The target is a (3R)-hydroxymyristoyl-ACP dehydratase from Candidatus Accumulibacter: MCLMPHVQQIRIDDTSATLQLTVVPSLDYFPGHFPNHPILPGVVQVDWVVRLARQYLGVRCTGFSALRALKFSAPILPGRRLSLQIDWSPERQCLDFAYCDGKRPMSSGQIFFAIGAAG

The starting design is a 73-residue minibinder: MSEFEEVIRYLSAEEGYAELEEYMEENFTIEEIEKIDNGRRIRVRVRDEENNRIIILFFPLEPLNSPLARLLQ

Structure prediction before any mutation:
Amino acid sequence: MCLMPHVQQIRIDDTSATLQLTVVPSLDYFPGHFPNHPILPGVVQVDWVVRLARQYLGVRCTGFSALRALKFSAPILPGRRLSLQIDWSPERQCLDFAYCDGKRPMSSGQIFFAIGAAG
Amino acid sequence: MSEFEEVIRYLSAEEGYAELEEYMEENFTIEEIEKIDNGRRIRVRVRDEENNRIIILFFPLEPLNSPLARLLQ
């Protein structure tokens, strides 16, 4: 069972992380999505941000509130190597993220969590 | 009047998750996905620039066995 990307490199600076990821072709998200046209689901891209922020930035958050400014500019295909930028704002309870393939933006957005519970 | 047309749709949970997943797979700007009604419902706002429309979806937040339903909990 393969549900996460391979993290090649990571750089952490306070509340920000820059990750170099490989979207391994063996990920369980590709079969059936879509036949003859495998694409990483948009929801998985968002889920990975939350999981990686918890793992590498120690982000503690209580409940989902909103997603904003979600853009899926280009499909992420099996085998691609990507950069993922994650910026955590404790004051706003917000994760900002951007996936890029080199200079090409792939997806980006903001994930908001409930305020006042994350003490 | 050159403003965007608003199209409001009320969906079941299954229909809402499916339609939202489609928007997340295509080149759309999803301006907002938000929990409303004390966490019982989801409101989605999508800007469809190609057709000059704002699409607004409302659907119940239910514990379906889907990655999107889990993400929005």

The site includes a target strand running from Ser65 to Phe72, a helix bearing Gly42, Val43 and Val46, and a loop carrying His33. The binder pairs its second strand with the target's and rests both helices alongside. All structures and changes in binding here come from computation, not experiment.

Every mutation is in the binder, and each variant is compared with the parent sequence, the best design so far.

## Positions 24 and 25

Q: What do methionine 24 to leucine and glutamate 25 to glutamine do?

A: Predicted affinity falls sharply. In the first helix, Leu24 keeps methionine's packing against target Gly42, Val43 and Phe72. Gln25, however, loses glutamate's hydrogen bonds to target His33 and the Gly42 backbone, which may favor a charged acceptor.

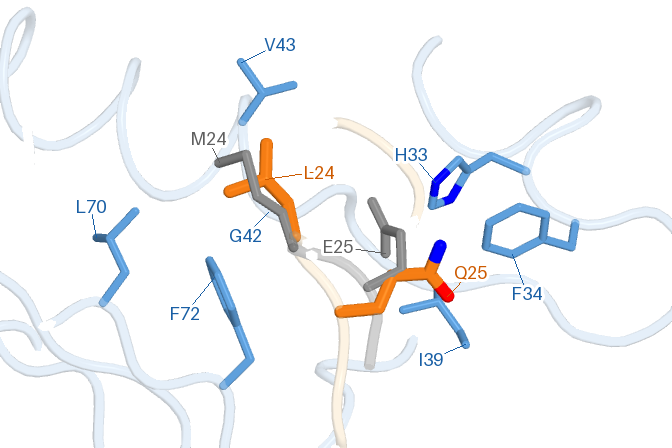
Leu24 and Gln25 near target His33, Gly42 and Phe72, with old side chains gray, new ones orange and target residues blue. Each close-up shows one of several predicted models, with close polar atoms joined by dashes; the text counts only contacts that most of the models share.

## Positions 33 and 68

Q: How do isoleucine 33 to valine and leucine 68 to isoleucine fare?

A: They score far below the parent sequence, with no reliable binding arrangement. Binder Ile33 pairs with and packs against target Leu67, while binder Leu68, in the second helix, covers target Val43. Shortening one or rebranching the other may spoil the fit.

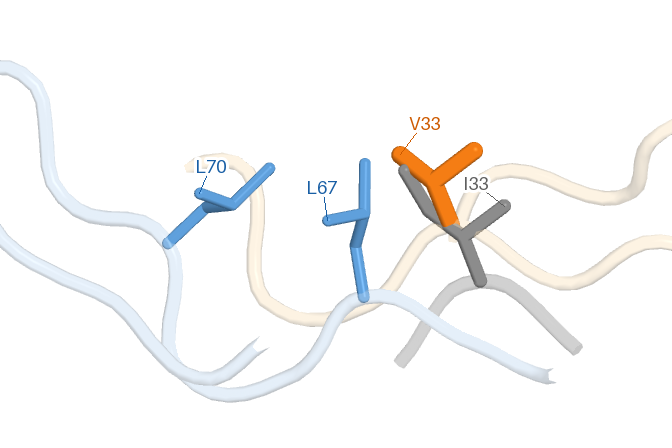
Binder Val33 near target Leu67 and Leu70.

## Positions 24 and 28

Q: What about methionine 24 to tyrosine with phenylalanine 28 to methionine?

A: The pair is predicted to be very damaging, and the binder's placement becomes uncertain. Its loop residue Phe28 only grazes the target, but a rigid tyrosine may fit poorly where Met24 nestles against target Val43 and Phe72.

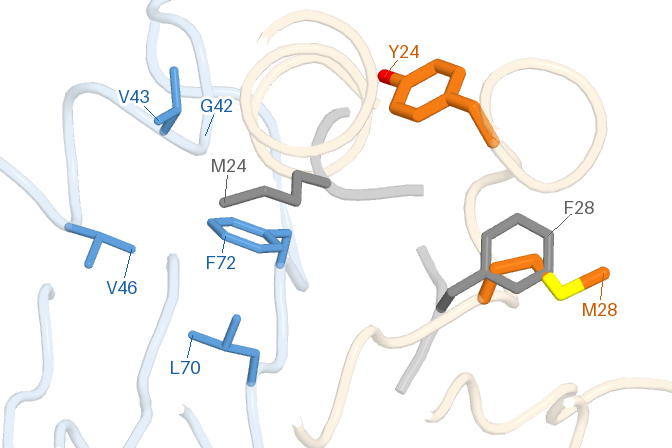
Tyr24 and Met28 overlaid on the parent's pose, near target Val43, Leu70 and Phe72.

## Positions 24 and 25 again

Q: Suppose we combine methionine 24 to leucine with glutamate 25 to arginine?

A: Predicted affinity is much lower, and no convincing complex forms. Arginine cannot accept the hydrogen bond that Glu25 takes from the target's Gly42 backbone, though Leu24 may share the blame.

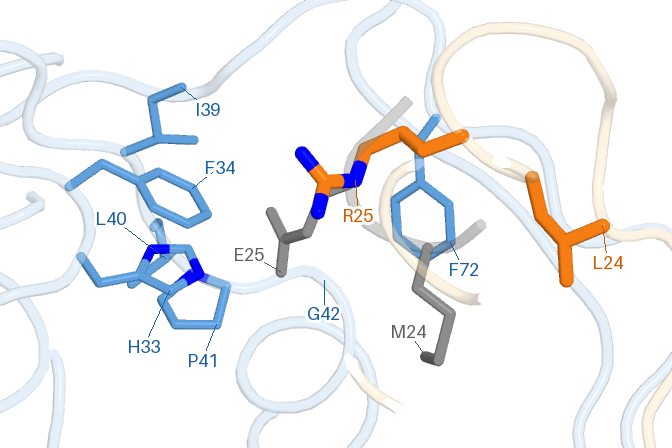
Arg25 and Leu24 overlaid on the parent's pose, near target His33, Gly42 and Phe72.

## Positions 31 and 33

Q: How does the binder take glutamate 31 to isoleucine and isoleucine 33 to valine?

A: It scores well below the parent sequence and finds no clear seat. The original residues pair with target Ala69 and Leu67 through backbone atoms, which both replacements retain. Val33's shorter reach is a suspect, but an unproven one.

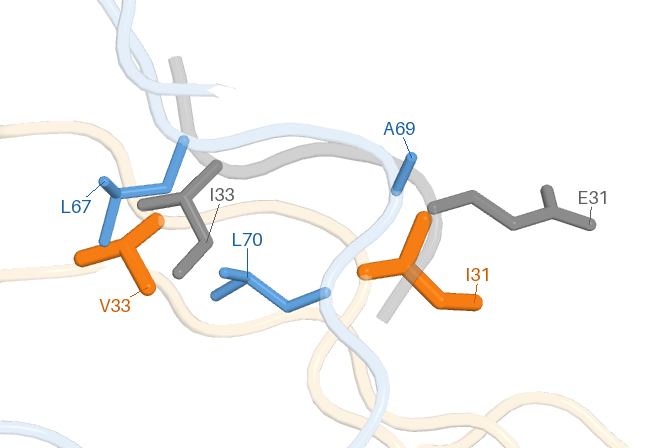
Binder Ile31 and Val33 near target Leu67, Ala69 and Leu70.

## Positions 24 and 32

Q: What follows from methionine 24 to leucine and glutamate 32 to aspartate?

A: Predicted affinity drops steeply, leaving the docking unresolved. Binder Glu32 forms a salt bridge from the strand to target Arg68. Aspartate keeps the charge with less reach, but its effect cannot be separated from Leu24's.

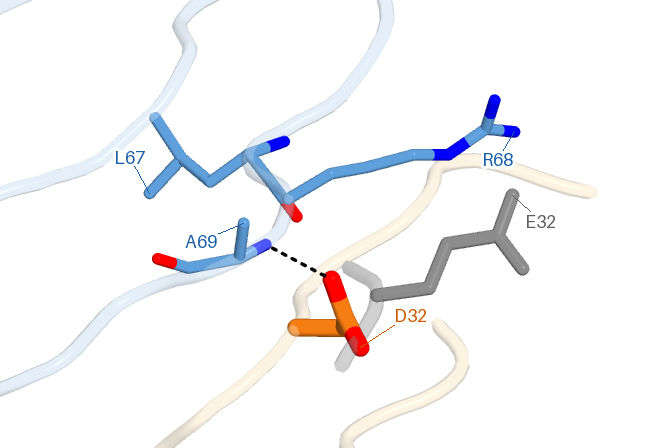
Binder Asp32 near target Leu67, Arg68 and Ala69.

## Positions 30 and 71

Q: What happens with isoleucine 30 to leucine and leucine 71 to glutamate?

A: They are predicted to diminish binding greatly. Leu30 still packs on target Leu70 but loses a backbone bond to target Ala69. In the second helix, Glu71 gives up hydrophobic contact with target Val43 and Val46 and approaches target Asp47, where like charges probably repel.

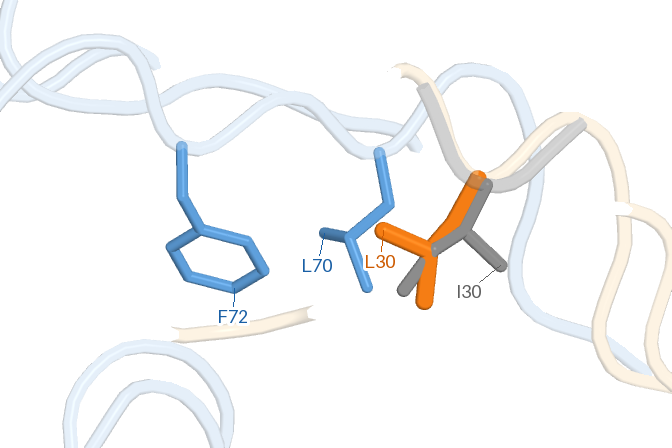
Binder Leu30 near target Leu70 and Phe72.

## Positions 58 and 62

Q: Do phenylalanine 58 to tyrosine and glutamate 62 to proline matter?

A: Predicted affinity is far lower, with no dependable pose. Neither original residue, in the binder's fourth strand and a loop respectively, steadily touches the target, so contacts offer no explanation.

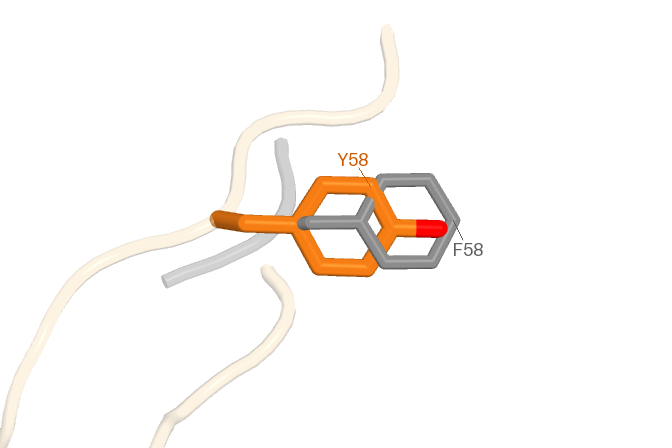
Binder Tyr58, with no target residue close enough to draw.

## Positions 32 and 73

Q: What of glutamate 32 to arginine with glutamine 73 to lysine?

A: This combination is predicted to be highly damaging, and the complex is poorly defined. Arg32 replaces the salt-bridge partner of target Arg68 with a potentially repulsive charge. The binder's terminal Gln73 only brushes target Phe64.

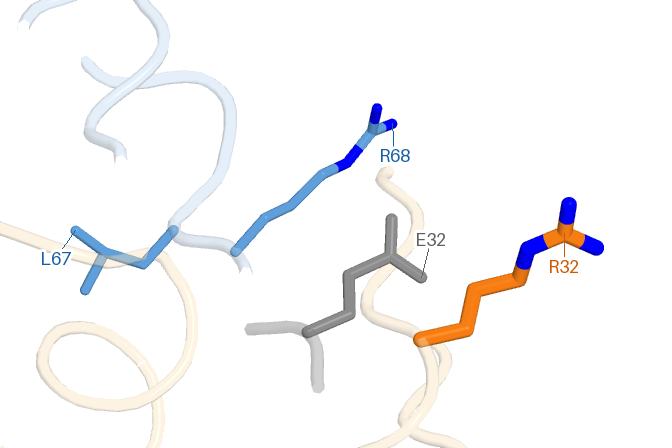
Binder Arg32 overlaid on the parent's pose, near target Leu67 and Arg68.

## Positions 32 and 68

Q: How about glutamate 32 to asparagine and leucine 68 to tryptophan?

A: The variant scores far below the parent sequence, without a credible docking. Neutral asparagine cannot form the salt bridge to target Arg68, and tryptophan may be too bulky for leucine's place against target Val43.

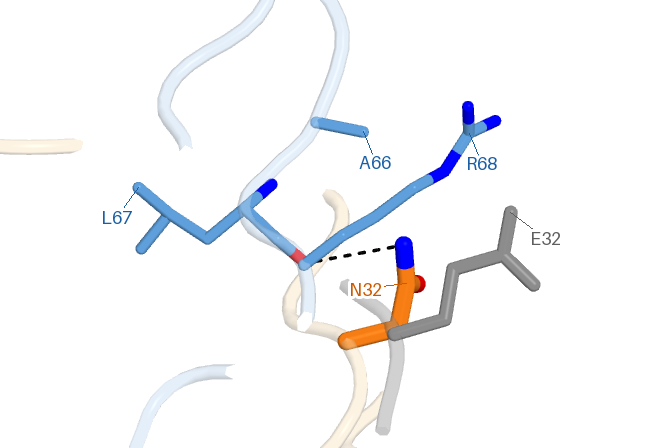
Binder Asn32 near target Ala66, Leu67 and Arg68.

## Positions 4 and 25

Q: What comes of phenylalanine 4 to tyrosine and glutamate 25 to aspartate?

A: Predicted affinity rises, and both mutations enter the parent sequence. Asp25 sheds glutamate's packing on target His33 and Pro41 but keeps the hydrogen bonds to His33 and the Gly42 backbone. A shorter acid may hold these with less flexibility to lose. Position 4 makes no steady target contact either way, though an indirect contribution is possible.

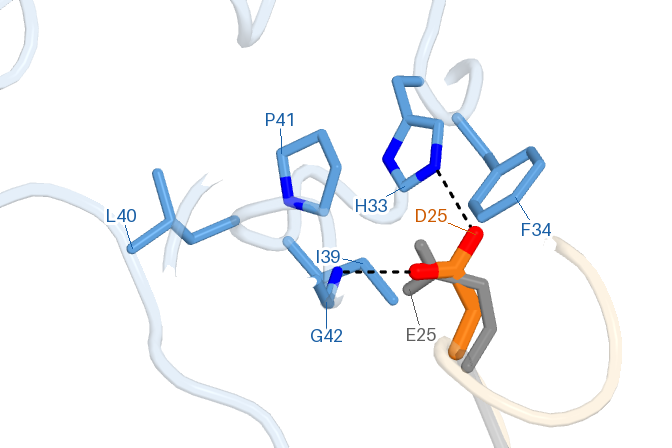
Binder Asp25 near target His33, Pro41 and Gly42.

## Positions 28 and 30

Q: Where do phenylalanine 28 to tyrosine and isoleucine 30 to aspartate lead?

A: Predicted affinity falls a long way, and the binding mode becomes unclear. In the new parent, Phe28 makes a backbone bond to target Phe72, and Ile30 packs on target Leu70. Aspartate would put a charge against that hydrophobic surface, a plausible cost.

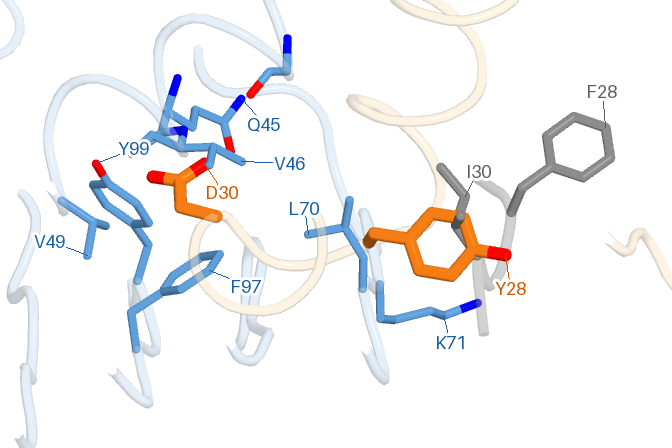
Asp30 and Tyr28 overlaid on the parent's pose, near target Val46, Leu70 and Lys71.

## Positions 21 and 71

Q: What is the effect of glutamate 21 to proline and leucine 71 to methionine?

A: They are predicted to diminish binding severely, with no trustworthy complex. Glu21 has no steady target contact, but proline could disrupt the helix carrying binder Met24 and Asp25. Methionine also reshapes the contact with target Val46.

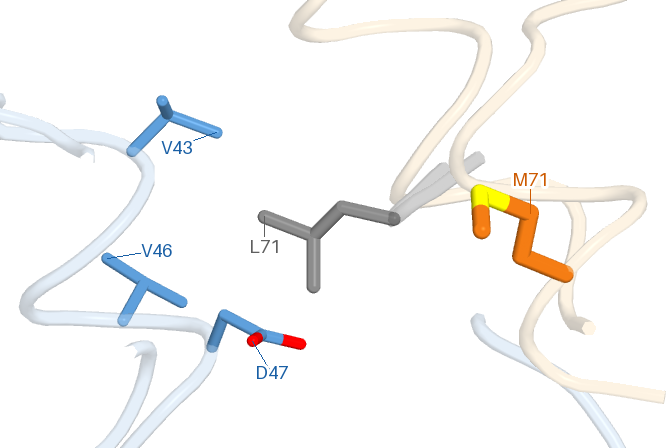
Binder Met71 overlaid on the parent's pose, near target Val43, Val46 and Asp47.

## Positions 28 and 68

Q: What if we pair phenylalanine 28 to tryptophan with leucine 68 to tryptophan?

A: Predicted affinity is much lower, and the binder has no settled position. The larger rings might disturb the backbone bond to target Phe72 or crowd target Val43, respectively.

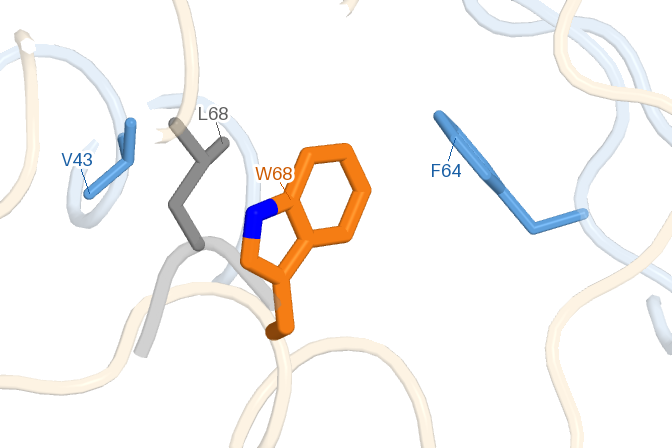
Binder Trp68 near target Val43 and Phe64.

## Positions 21 and 31

Q: How do glutamate 21 to tryptophan and glutamate 31 to tyrosine compare?

A: They score far below the parent sequence, and the placement is doubtful. Glu21 lacks a steady partner and Glu31 holds target Ala69 through its backbone, so the old contacts do not explain this.

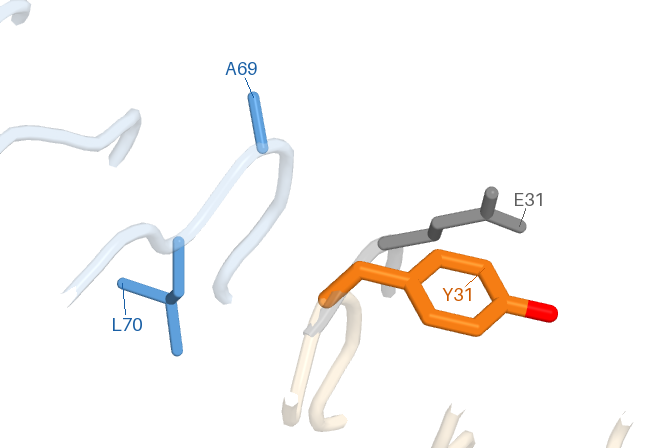
Binder Tyr31 near target Ala69 and Leu70.

## Positions 20 and 27

Q: What results from leucine 20 to valine and asparagine 27 to glycine?

A: Together they are predicted to boost binding, and both are carried forward. Helix position 20 has no steady target contact before or after. In the loop, Asn27 hydrogen-bonds to target Lys71 and packs on target Ser73, whereas Gly27 merely skims target Phe72. Contacts cannot account for the gain; perhaps glycine eases the turn into the binder's strand.

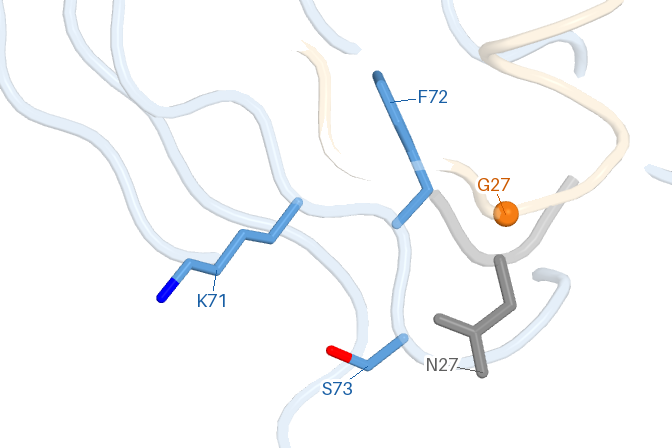
Binder Gly27 near target Lys71, Phe72 and Ser73.

## Positions 24 and 72

Q: What do methionine 24 to leucine and leucine 72 to tryptophan bring?

A: Predicted affinity falls heavily. Leu24 keeps methionine's partners, and Trp72, in the second helix, still packs on target Phe64. Binder Lys35 loses its packing on Phe64, while binder Leu71 gains contact with it and with target Asp47. The bulky ring may be rearranging this corner.

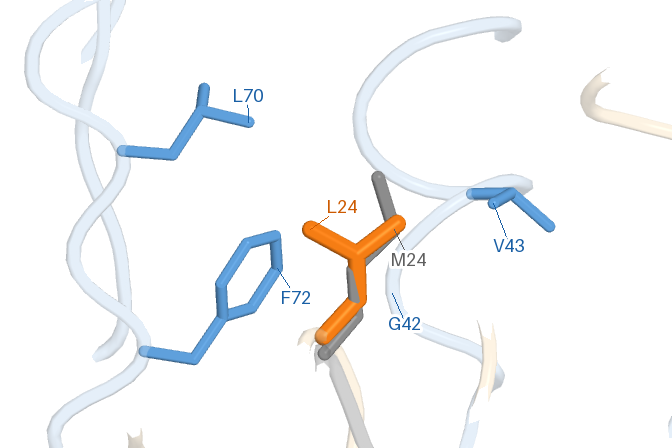
Binder Leu24 near target Gly42, Val43 and Phe72.

## Positions 31 and 32

Q: What happens with glutamate 31 to asparagine and glutamate 32 to alanine?

A: They are predicted to be tolerated, scoring about level with the parent sequence, which stays in place. Asn31 keeps the backbone bond to target Ala69, while Ala32 gives up the salt bridge to target Arg68. That bridge therefore looks dispensable, and its loss alone is unlikely to explain the earlier results at position 32.

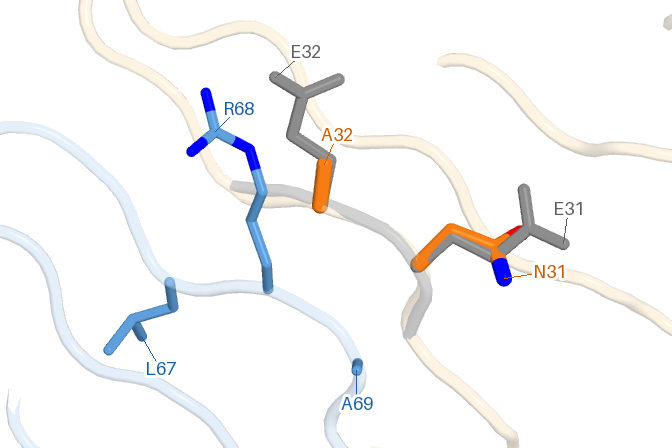
Binder Asn31 and Ala32 near target Leu67, Arg68 and Ala69.

## Positions 21 and 24

Q: How do glutamate 21 to leucine and methionine 24 to leucine perform?

A: Predicted affinity is far lower, though the contact partners are unchanged. Glu21 now packs on target Val43, as does Leu21. Every variant carrying Leu24 scores poorly, suggesting that flexible, unbranched methionine fits better, but that mutation never appears alone.

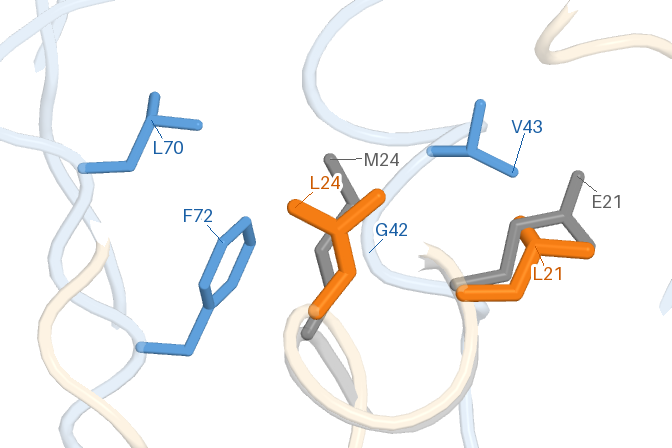
Binder Leu24 and Leu21 near target Gly42, Val43 and Phe72.

## What the target wants

The best design combines phenylalanine 4 to tyrosine, leucine 20 to valine, glutamate 25 to aspartate and asparagine 27 to glycine. Its predicted affinity is far higher than the starting design's, and its interface is modelled with confidence.

Its sequence is: MSEYEEVIRYLSAEEGYAEVEEYMDEGFTIEEIEKIDNGRRIRVRVRDEENNRIIILFFPLEPLNSPLARLLQ

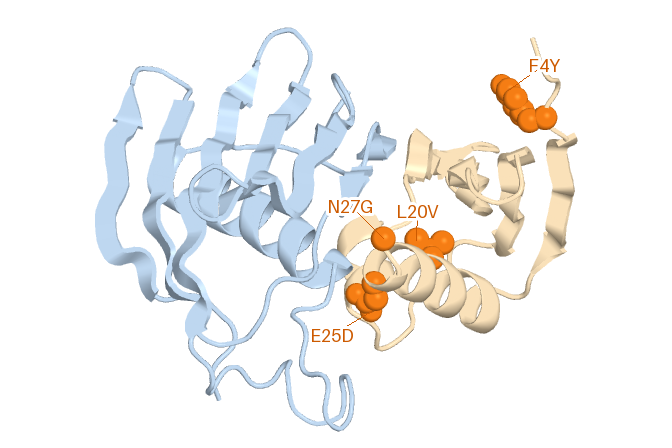
The final complex, with the target pale blue, the binder pale orange and side chains that differ from the start as orange spheres.

The predictions favor a binder whose residues 30 to 35 pair backbone to backbone with the target's strand, with isoleucines at 30 and 33 covering target Leu70 and Leu67. In the first helix they favor methionine at 24, against target Gly42, Val43 and Phe72, and a short acid at 25 for target His33 and the Gly42 backbone. In the second, they favor leucines at 68, 71 and 72, meeting target Val43, Val46 and Phe64. Glycine suits the loop at 27, at least alongside Val20, and the salt bridge to target Arg68 appears optional.

They disfavor bulky aromatic replacements at binder positions 24, 68 and 72, an acid at 30 or 71, a positive charge at 25 or 32, and proline within the first helix. Even conservative swaps at 24 and 33 deserve caution. Because every mutation comes with a partner, these preferences for individual residues remain inferences.